# Side chain replacements in a minibinder against a DUF600 family protein

The target is a DUF600 family protein from Gammaproteobacteria.

Target sequence: MSFDEIYLSIAGNMLENIQSKDWITSHIDVEYYGEDALEMGGGFTTKDNLFTSFKFRKFDRRIINDFHRLHQMTIENNFSKWNRAKFTLEPTGKFNMEFEWDQALFDEVERLNNE

Starting binder sequence: MSLVDEAADEYGVDNEAFRRLMRALEEKVRGNPELEEAFRPLVEAVLKDEDFDPAMLGSAVKAKGKNPKIVLRIFKKKYADEPNLQRVLDRLLQ

Co-folded model of the target and the binder:
């Protein structure tokens, strides 16, 4: 499975969870805690500038595997490590994926794991 | 039937590993009336929160012998504006 195939899988899940045809942007934020634990946030913004949060409990559960697989592929391809991601999708189908390493998050997770 | 199982049934949360974790946390507050009182709203908040899916927690809820502190840290972030929930979460993190 390629990165592009995963990005399309994420985008499809988001599109199925946007009930407004007036939306102008959407995103998912991910914090990766290790051991397959992650936190998701995000939603979509409509033309009236109102933000609606995604109800992730209603997503196809593949969304969890999609981000886990991206994380695995980062390791397998020796790309820069990350523990934060932001996937942005527009109605045109244009998307962007940003990865970030947050050292403070890593240090907190390591502390909790060693207690 | 425990508080956790009743709430999980009501909100349609069927993840058994997550229920087991929450039942273990319920046992840790047993015998402390103040914490028991605060734990009930925590259970309700978590299980009714449609923005959260317990499956996101992955193997953190399944790991044998592991402290559930990662899960509790995630809850602390999610409920940062709830002082009563923060108190019970802080106690459980100790």
């Amino acid at each position: 499975m390629s990165f592009d195939e995963i990005y399309l899988s994420i985008a499809g899940n988001m599109l199925e969870n946007i009930q407004s045809k007036d939306w102008i942007t959407s995103h998912i934020d991910v914090e990766y805690y290790g051991e397959d634990a992650l936190e998701m946030g995000g939603g979509f913004t409509t033309k009236d500038n109102l933000f609606t949060s995604f109800k992730f409990r209603k997503f196809d559960r593949r969304i969890i595997n999609d981000f886990h697989r991206l994380h695995q592929m980062t390791i397998e391809n020796n790309f820069s490590k990350w523990n934060r991601a932001k996937f942005t999708l527009e109605p045109t189908g244009k998307f962007n994926m940003e990865f970030e390493w947050d050292q403070a998050l890593f240090d907190e997770v390591e502390r909790l794991n060693n207690e | 039937m425990s508080l956790v199982d009743e709430a999980a049934d009501e909100y349609g949360v069927d993840n058994e590993a997550f229920r087991r974790l929450m039942r273990a946390l319920e046992e840790k507050v047993r015998g402390n009336p103040e914490l028991e009182e605060a734990f009930r709203p925590l259970v309700e908040a978590v299980l009714k929160d449609e923005d959260f899916d317990p499956a996101m927690l992955g193997s953190a809820v399944k790991a044998k012998g592991k402290n559930p502190k990662i899960v509790l840290r995630i809850f602390k972030k999610k409920y940062a504006d709830e002082p009563n929930l923060q108190r019970v979460l802080d106690r459980l993190l100790q």

Every structure and effect described here comes from a computed prediction of the interface, not from measurement.

## Step 1: F52Y/A55N

Both replacements sit in a binder loop. Phe52 hydrogen bonds through its backbone to target Arg57, while Ala55 only grazes target Arg61 and Ile64. The variant's predicted affinity is far lower than that of the parent, meaning the best design so far, here the starting sequence. No reliable bound arrangement emerges, so there are no new contacts to read and neither replacement can be singled out.

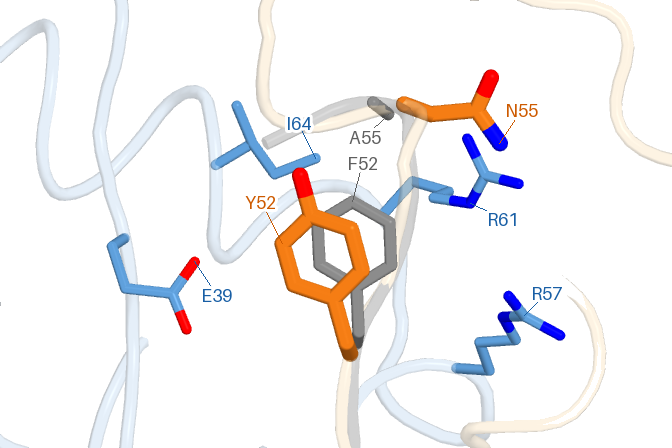
F52Y/A55N near target Glu39, Arg57, Arg61 and Ile64, with old side chains in gray, new ones in orange and target residues in blue. Only one of the repeated predictions is pictured each time, with dashes for its possible hydrogen bonds; the text goes by what most predictions agree on, which may be fewer bonds.

## Step 2: E50Y/F52Y

In the same loop, Glu50 rests against target Lys55 and makes backbone-to-backbone hydrogen bonds with target Phe56 and Arg57, the arginine that Phe52 also holds. Basically, E50Y/F52Y pushes predicted binding sharply downward, and the parent stays. The binder's placement is again uncertain. F52Y is common to both steps, so its extra hydroxyl may disturb the loop, but it is not tested alone.

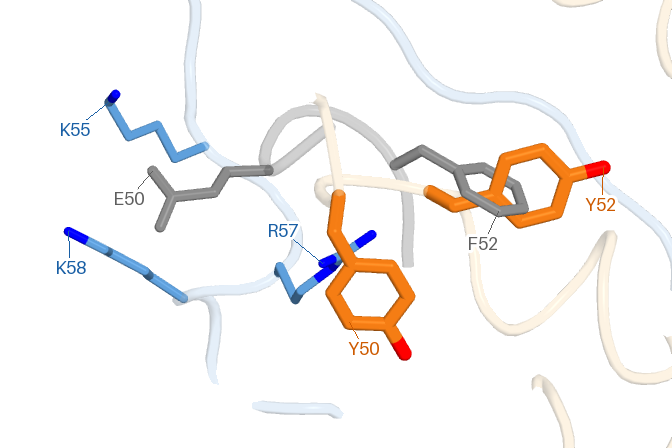
E50Y/F52Y laid onto the parent's pose, with target Lys55, Arg57 and Lys58.

## Step 3: A60Q

Ala60, farther along the binder loop, brushes target Glu35 and Ala37. For A60Q, modelled binding is about steady, and the replacement is not kept. The glutamine only skims target Asp36 and Ala37, which suggests room for a longer side chain but little for it to grip.

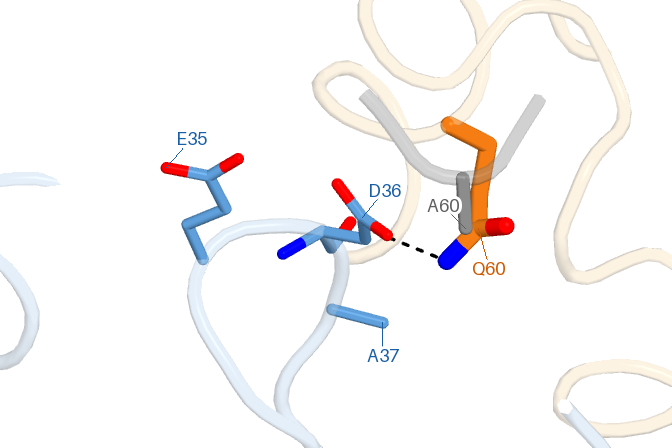
A60Q beside target Glu35, Asp36 and Ala37.

## Step 4: L57V

The binder's loop residue Leu57 has marginal contact with target Asp36 and Ala37. The L57V change does not appreciably alter predicted affinity, so leucine stays. Valine settles against target Ala37, and binder Asp53 gains packing against target Arg61. These small adjustments apparently add little to the interface.

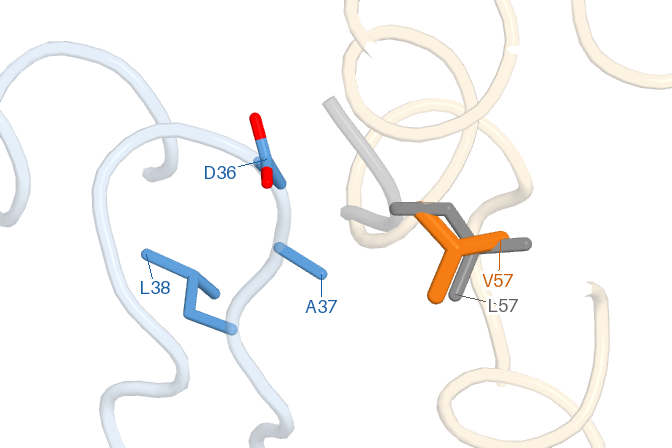
L57V with target Asp36, Ala37 and Leu38.

## Step 5: R30Q/S59A

Of these two binder loop residues, Arg30 has no consistent contact with the target, and Ser59 hydrogen bonds to the backbone of target Glu35. Carrying R30Q/S59A, the binder is expected to attach about as firmly as before, and the parent is unchanged. Gln30 also finds no regular partner, while Ala59 loses the hydrogen bond and just grazes target Glu35 and Asp36. That bond seems dispensable, perhaps because water can take its place.

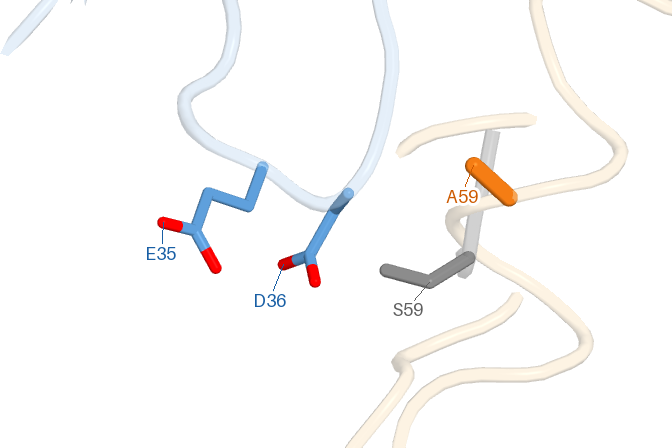
S59A next to target Glu35 and Asp36.

## Step 6: K48R

Lys48, in the binder's third helix, hardly reaches target Arg57. Seemingly, the K48R variant's computed affinity is much the same as the parent's, and lysine is retained. Arginine makes equally faint contact, as one might expect when the charge is preserved at the edge of an interface.

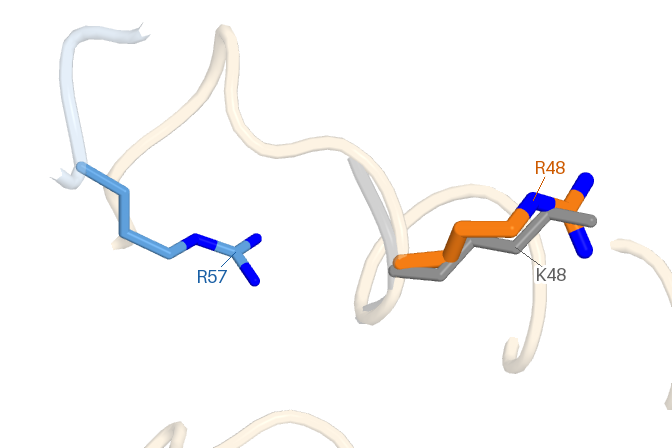
K48R alongside target Arg57.

## Step 7: M56W/I70A

Binder Met56 reaches from the loop into a hydrophobic patch of target Leu38, Met40, Phe56 and Ile64, and shares a backbone hydrogen bond with that leucine. Ile70, in the binder's fourth helix, lies against target Tyr33, Val109 and Leu112. M56W/I70A drives predicted binding steeply downward and is discarded.

The complex has no dependable geometry. Rigid tryptophan may be too bulky for a site that fits flexible methionine, and alanine may leave a gap where isoleucine sits. Either or both could be responsible.

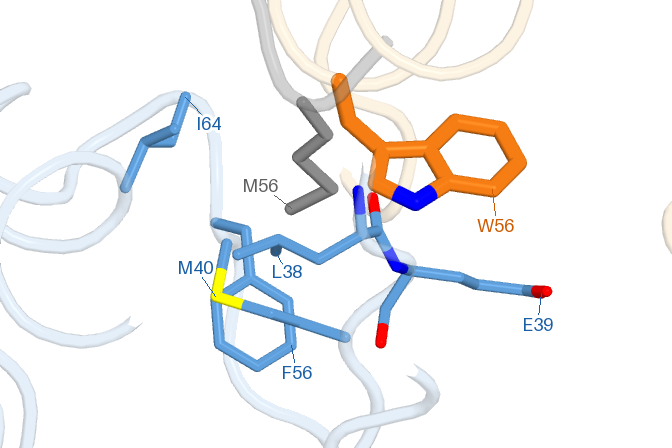
M56W among target Leu38, Glu39, Met40, Phe56 and Ile64.

## Step 8: E50R

This replacement reverses the charge of binder Glu50, which leans on target Lys55 and pairs with the backbone of target Phe56 and Arg57. For E50R, computed binding is far lower, so glutamate stays. No clear docking position is found. The likely cause is repulsion, since the target presents Lys55, Arg57 and Lys58 along this stretch.

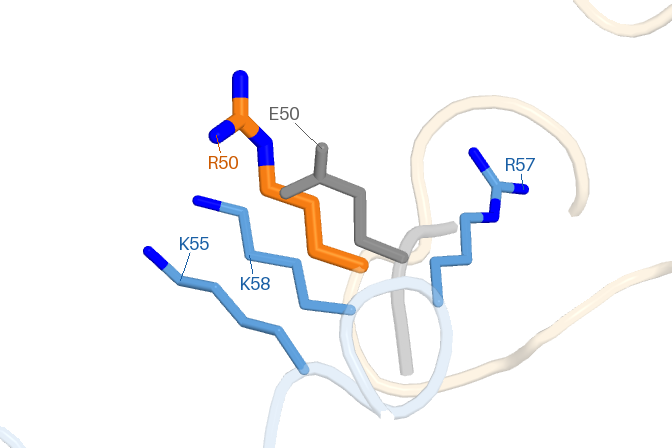
E50R with target Lys55, Arg57 and Lys58.

## Step 9: E50I/K77G

Binder Glu50, beside target Lys55, now changes together with Lys77 of the fourth helix, which forms a salt bridge with target Glu31 close to the positive target Arg84. Carrying E50I/K77G, the binder is predicted to attach much less firmly, and the pair is dropped.

The modelled placement is too uncertain to show contacts. Both replacements remove a charge that complements the target, and glycine may also loosen the helix, but their shares cannot be separated.

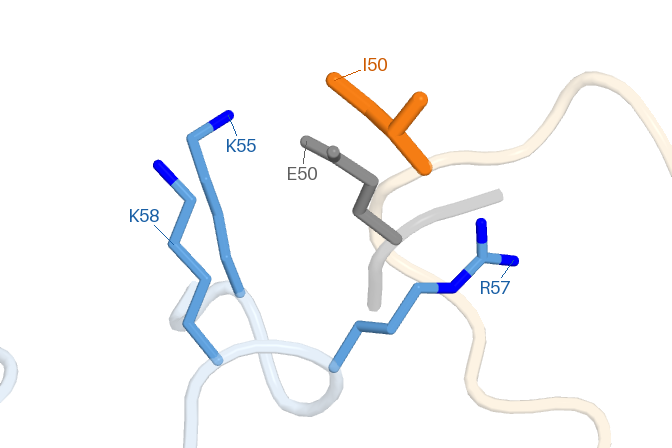
E50I near target Lys55, Arg57 and Lys58.

## Step 10: K78Y

Lys78, also in the binder's fourth helix, makes a salt bridge with target Glu39. Within the binder, the K78Y change greatly decreases predicted affinity, and the parent stands. The variant has no well-defined binding mode. Tyrosine cannot supply the positive charge, and its ring may fit poorly in place of a flexible chain.

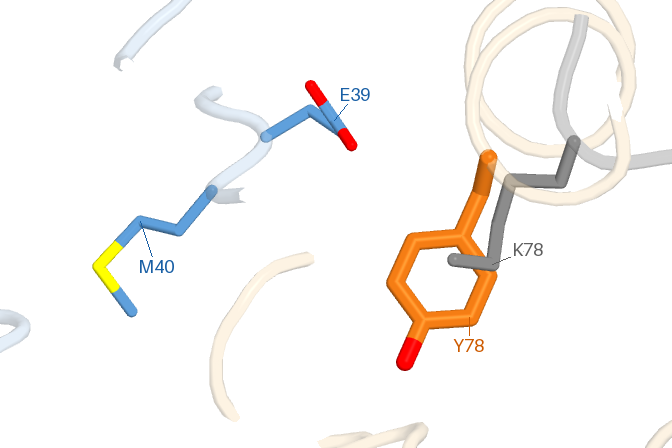
K78Y beside target Glu39 and Met40.

## Step 11: K69W

Earlier in that helix, binder Lys69 lies along target Leu112 and Glu115 and pairs its charge with the glutamate. The K69W variant's modelled affinity is far below the parent's, so it is set aside. With no trustworthy complex to inspect, a reasonable guess is that a large aromatic surface cannot replace lysine's combination of slim packing and a charged tip.

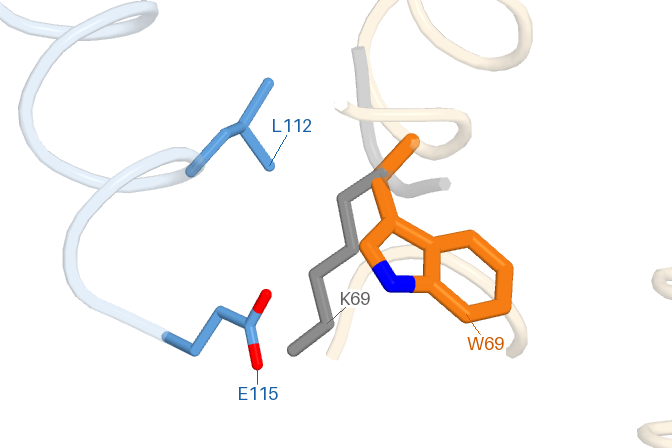
K69W with target Leu112 and Glu115.

## Step 12: K77E

Binder Lys77 has neighbors of both charges on the target: Glu31, its salt bridge partner, and Arg84. Basically, K77E pushes predicted binding downward, and lysine stays. Glu77 makes no lasting contact with the target. It seems that the bridge to target Glu31 is lost without a compensating one to target Arg84.

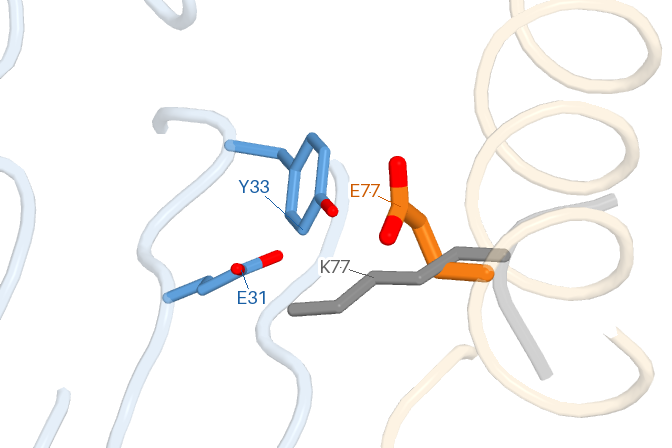
K77E near target Glu31 and Tyr33.

## Step 13: D49E/L57I

In the binder loop, Asp49 hydrogen bonds through its backbone to target Arg57, and Leu57 lightly touches target Asp36 and Ala37. For D49E/L57I, expected binding is much lower, and neither replacement is kept. The binder cannot be placed with any certainty, so contacts do not explain why two conservative changes cost so much.

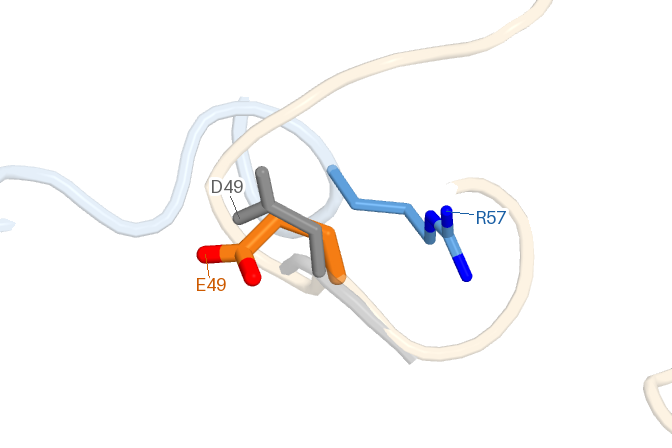
D49E next to target Arg57.

## Step 14: D49S

Binder Asp49, with its backbone bond to target Arg57, is now replaced alone. The D49S change decreases computed affinity, leaving the parent in place. Once more, the bound position is unresolved. Serine could offer the same backbone bond, so the aspartate side chain probably helps indirectly, by shaping the loop or adding negative charge near a basic surface.

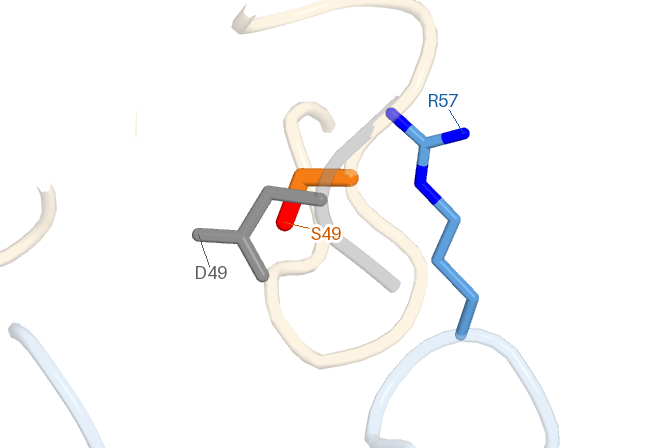
D49S with target Arg57.

## Step 15: S59Q

This replacement lengthens binder Ser59, the loop residue that hydrogen bonds to the backbone of target Glu35. Carrying S59Q, the binder is predicted to attach with roughly equal firmness, and serine remains. Gln59 makes a backbone-to-backbone bond with target Glu35 and rests on target Asp36. With alanine also tolerated in step 5, side chain identity appears to matter little here.

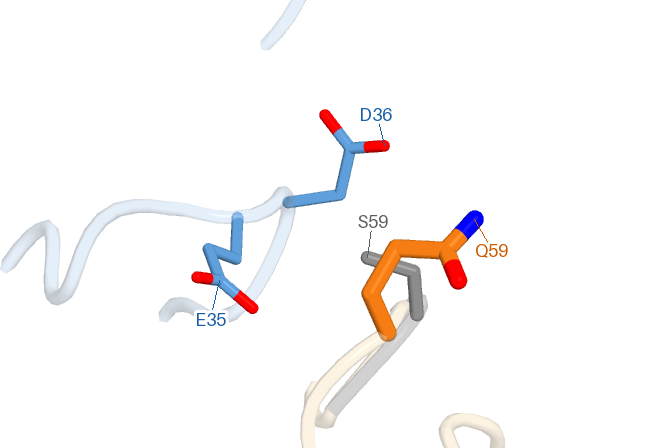
S59Q beside target Glu35 and Asp36.

## Step 16: K78R

Binder Lys78, the salt bridge partner of target Glu39, becomes arginine. Seemingly, the K78R variant's predicted affinity is higher than the parent's, and it becomes the new parent.

Arg78 keeps the salt bridge, packs against target Glu39 and adds a hydrogen bond to the backbone of target Met40. Elsewhere, binder Ser59 gains a backbone hydrogen bond to target Asp36. Arginine's broad guanidinium group can probably serve two partners at once while preserving the charge that tyrosine lacks.

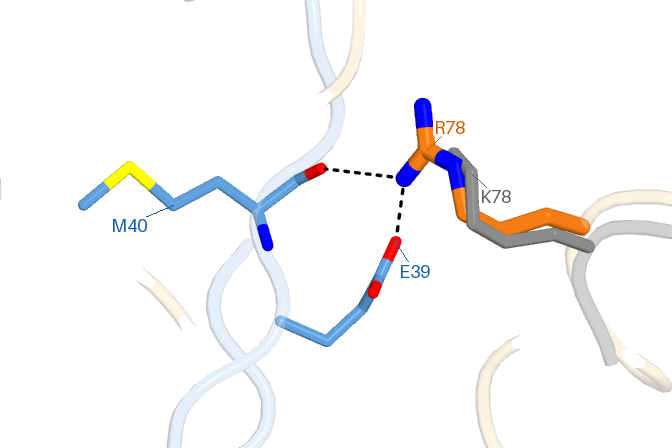
K78R with target Glu39 and Met40.

## Step 17: D51S/A55E

In the parent's loop, Asp51 skims the target from Ser53 to Phe56, and Ala55 now sits against target Arg61. Basically, D51S/A55E pushes modelled binding upward, and both replacements join K78R in the parent.

Ser51 only brushes target Met40, Phe54, Lys55 and Phe56, and Glu55 packs against target Arg61 as alanine does, so the contacts offer little explanation. Glutamate may be attracted to that arginine, although no salt bridge between them is seen, and neither replacement can be credited alone.

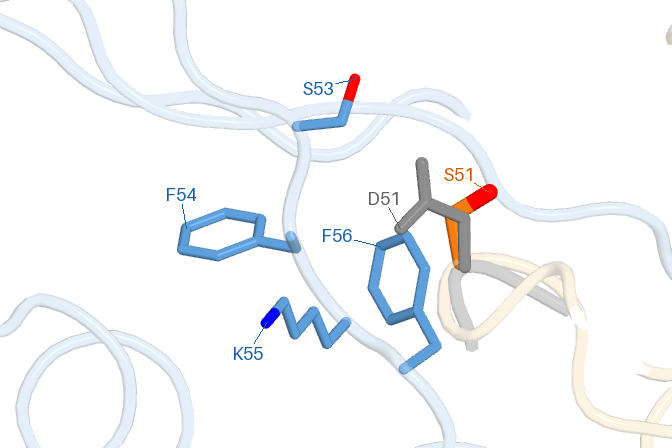
D51S along target Ser53, Phe54, Lys55 and Phe56.

## Step 18: I74H

Ile74, in the binder's fourth helix, presses against target Tyr33. For I74H, predicted binding is far lower, and isoleucine stays.

His74 leaves the tyrosine to pack against and hydrogen bond with target Glu39, while binder Asn67 gains a hydrogen bond to the backbone of target Leu112. These polar contacts apparently fail to repay the lost hydrophobic packing, perhaps because burying a polar ring means stripping away its water.

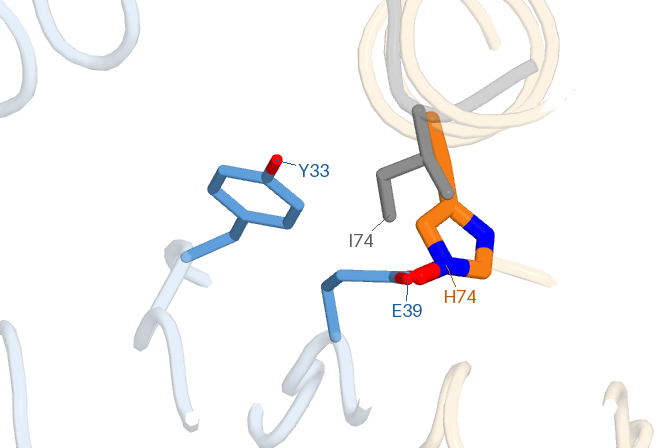
I74H with target Tyr33 and Glu39.

## Step 19: R73K

Binder Arg73, in the same helix, lies against target Glu108 and Leu112 and forms a salt bridge with the glutamate. Within the binder, the R73K change increases predicted affinity, and it is carried forward.

Lys73 keeps the salt bridge and the leucine contact, but sits near the like charge of target Arg111. Packing is also lost between binder Asp53 and target Arg57, and between binder Ile70 and target Tyr33. The smaller charged tip may fit more easily, but the contacts do not account for the gain.

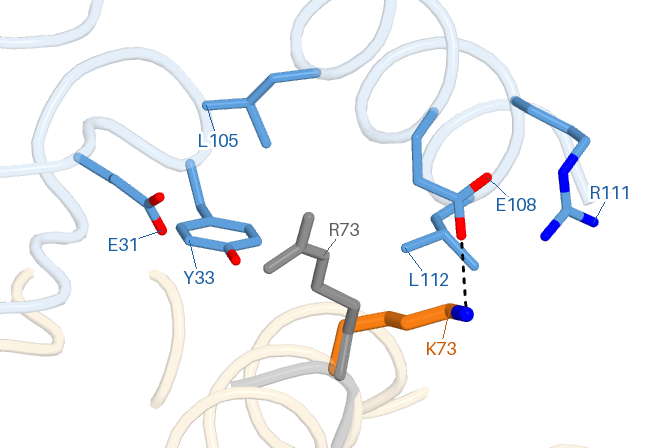
R73K with target Glu31, Tyr33, Leu105, Glu108, Arg111 and Leu112.

## The resulting design

The best design overall is the one from step 19, carrying D51S/A55E/R73K/K78R. It is predicted to bind far better than the starting design, and its interface is modelled with confidence.

Final binder sequence: MSLVDEAADEYGVDNEAFRRLMRALEEKVRGNPELEEAFRPLVEAVLKDESFDPEMLGSAVKAKGKNPKIVLKIFKKRYADEPNLQRVLDRLLQ

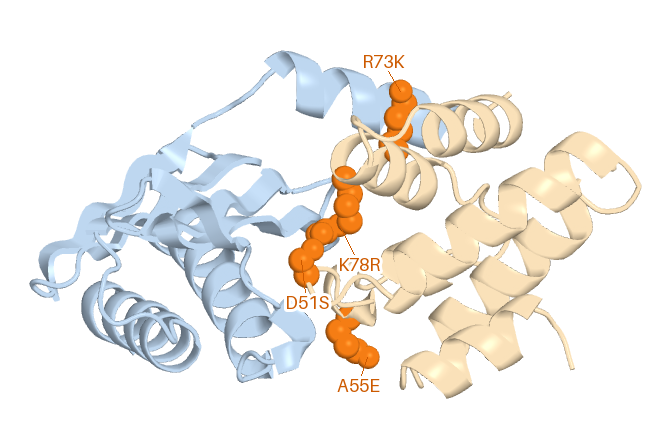
The whole final complex, with the target in pale blue, the binder in pale orange and the side chains that differ from the start as orange spheres.

## What this target wants from a binder

The predictions favor an acidic binder loop facing the target's basic stretch. In the final model, binder Glu50 forms salt bridges with target Lys55 and Lys58, and binder Asp53 with target Arg61. The backbones of binder Val46, Leu47, Asp49, Glu50 and Phe52 all hydrogen bond to target Arg57, so loop shape probably matters along with charge. Binder Ser51 and Glu55 are favored as a pair.

On the binder's fourth helix, they favor positive side chains: Lys69 for target Glu115, Lys73 for target Glu108, Lys77 for target Glu31 and Arg78 for target Glu39. The choice of base depends on the site, with lysine preferred at 73 and arginine at 78. Hydrophobic packing comes from binder Met56 in the patch around target Leu38 and Met40, binder Ile70 on target Val109 and Leu112, and binder Ile74 on target Tyr33.

The predictions argue against reversing the charge at binder positions 50 or 77, aromatic replacements at 69 or 78, serine at 49 and histidine at 74. They also disfavor M56W/I70A, E50I/K77G, D49E/L57I and both pairs containing F52Y, without isolating a culprit. K48R, L57V, S59Q, A60Q and R30Q/S59A are tolerated but bring no predicted gain.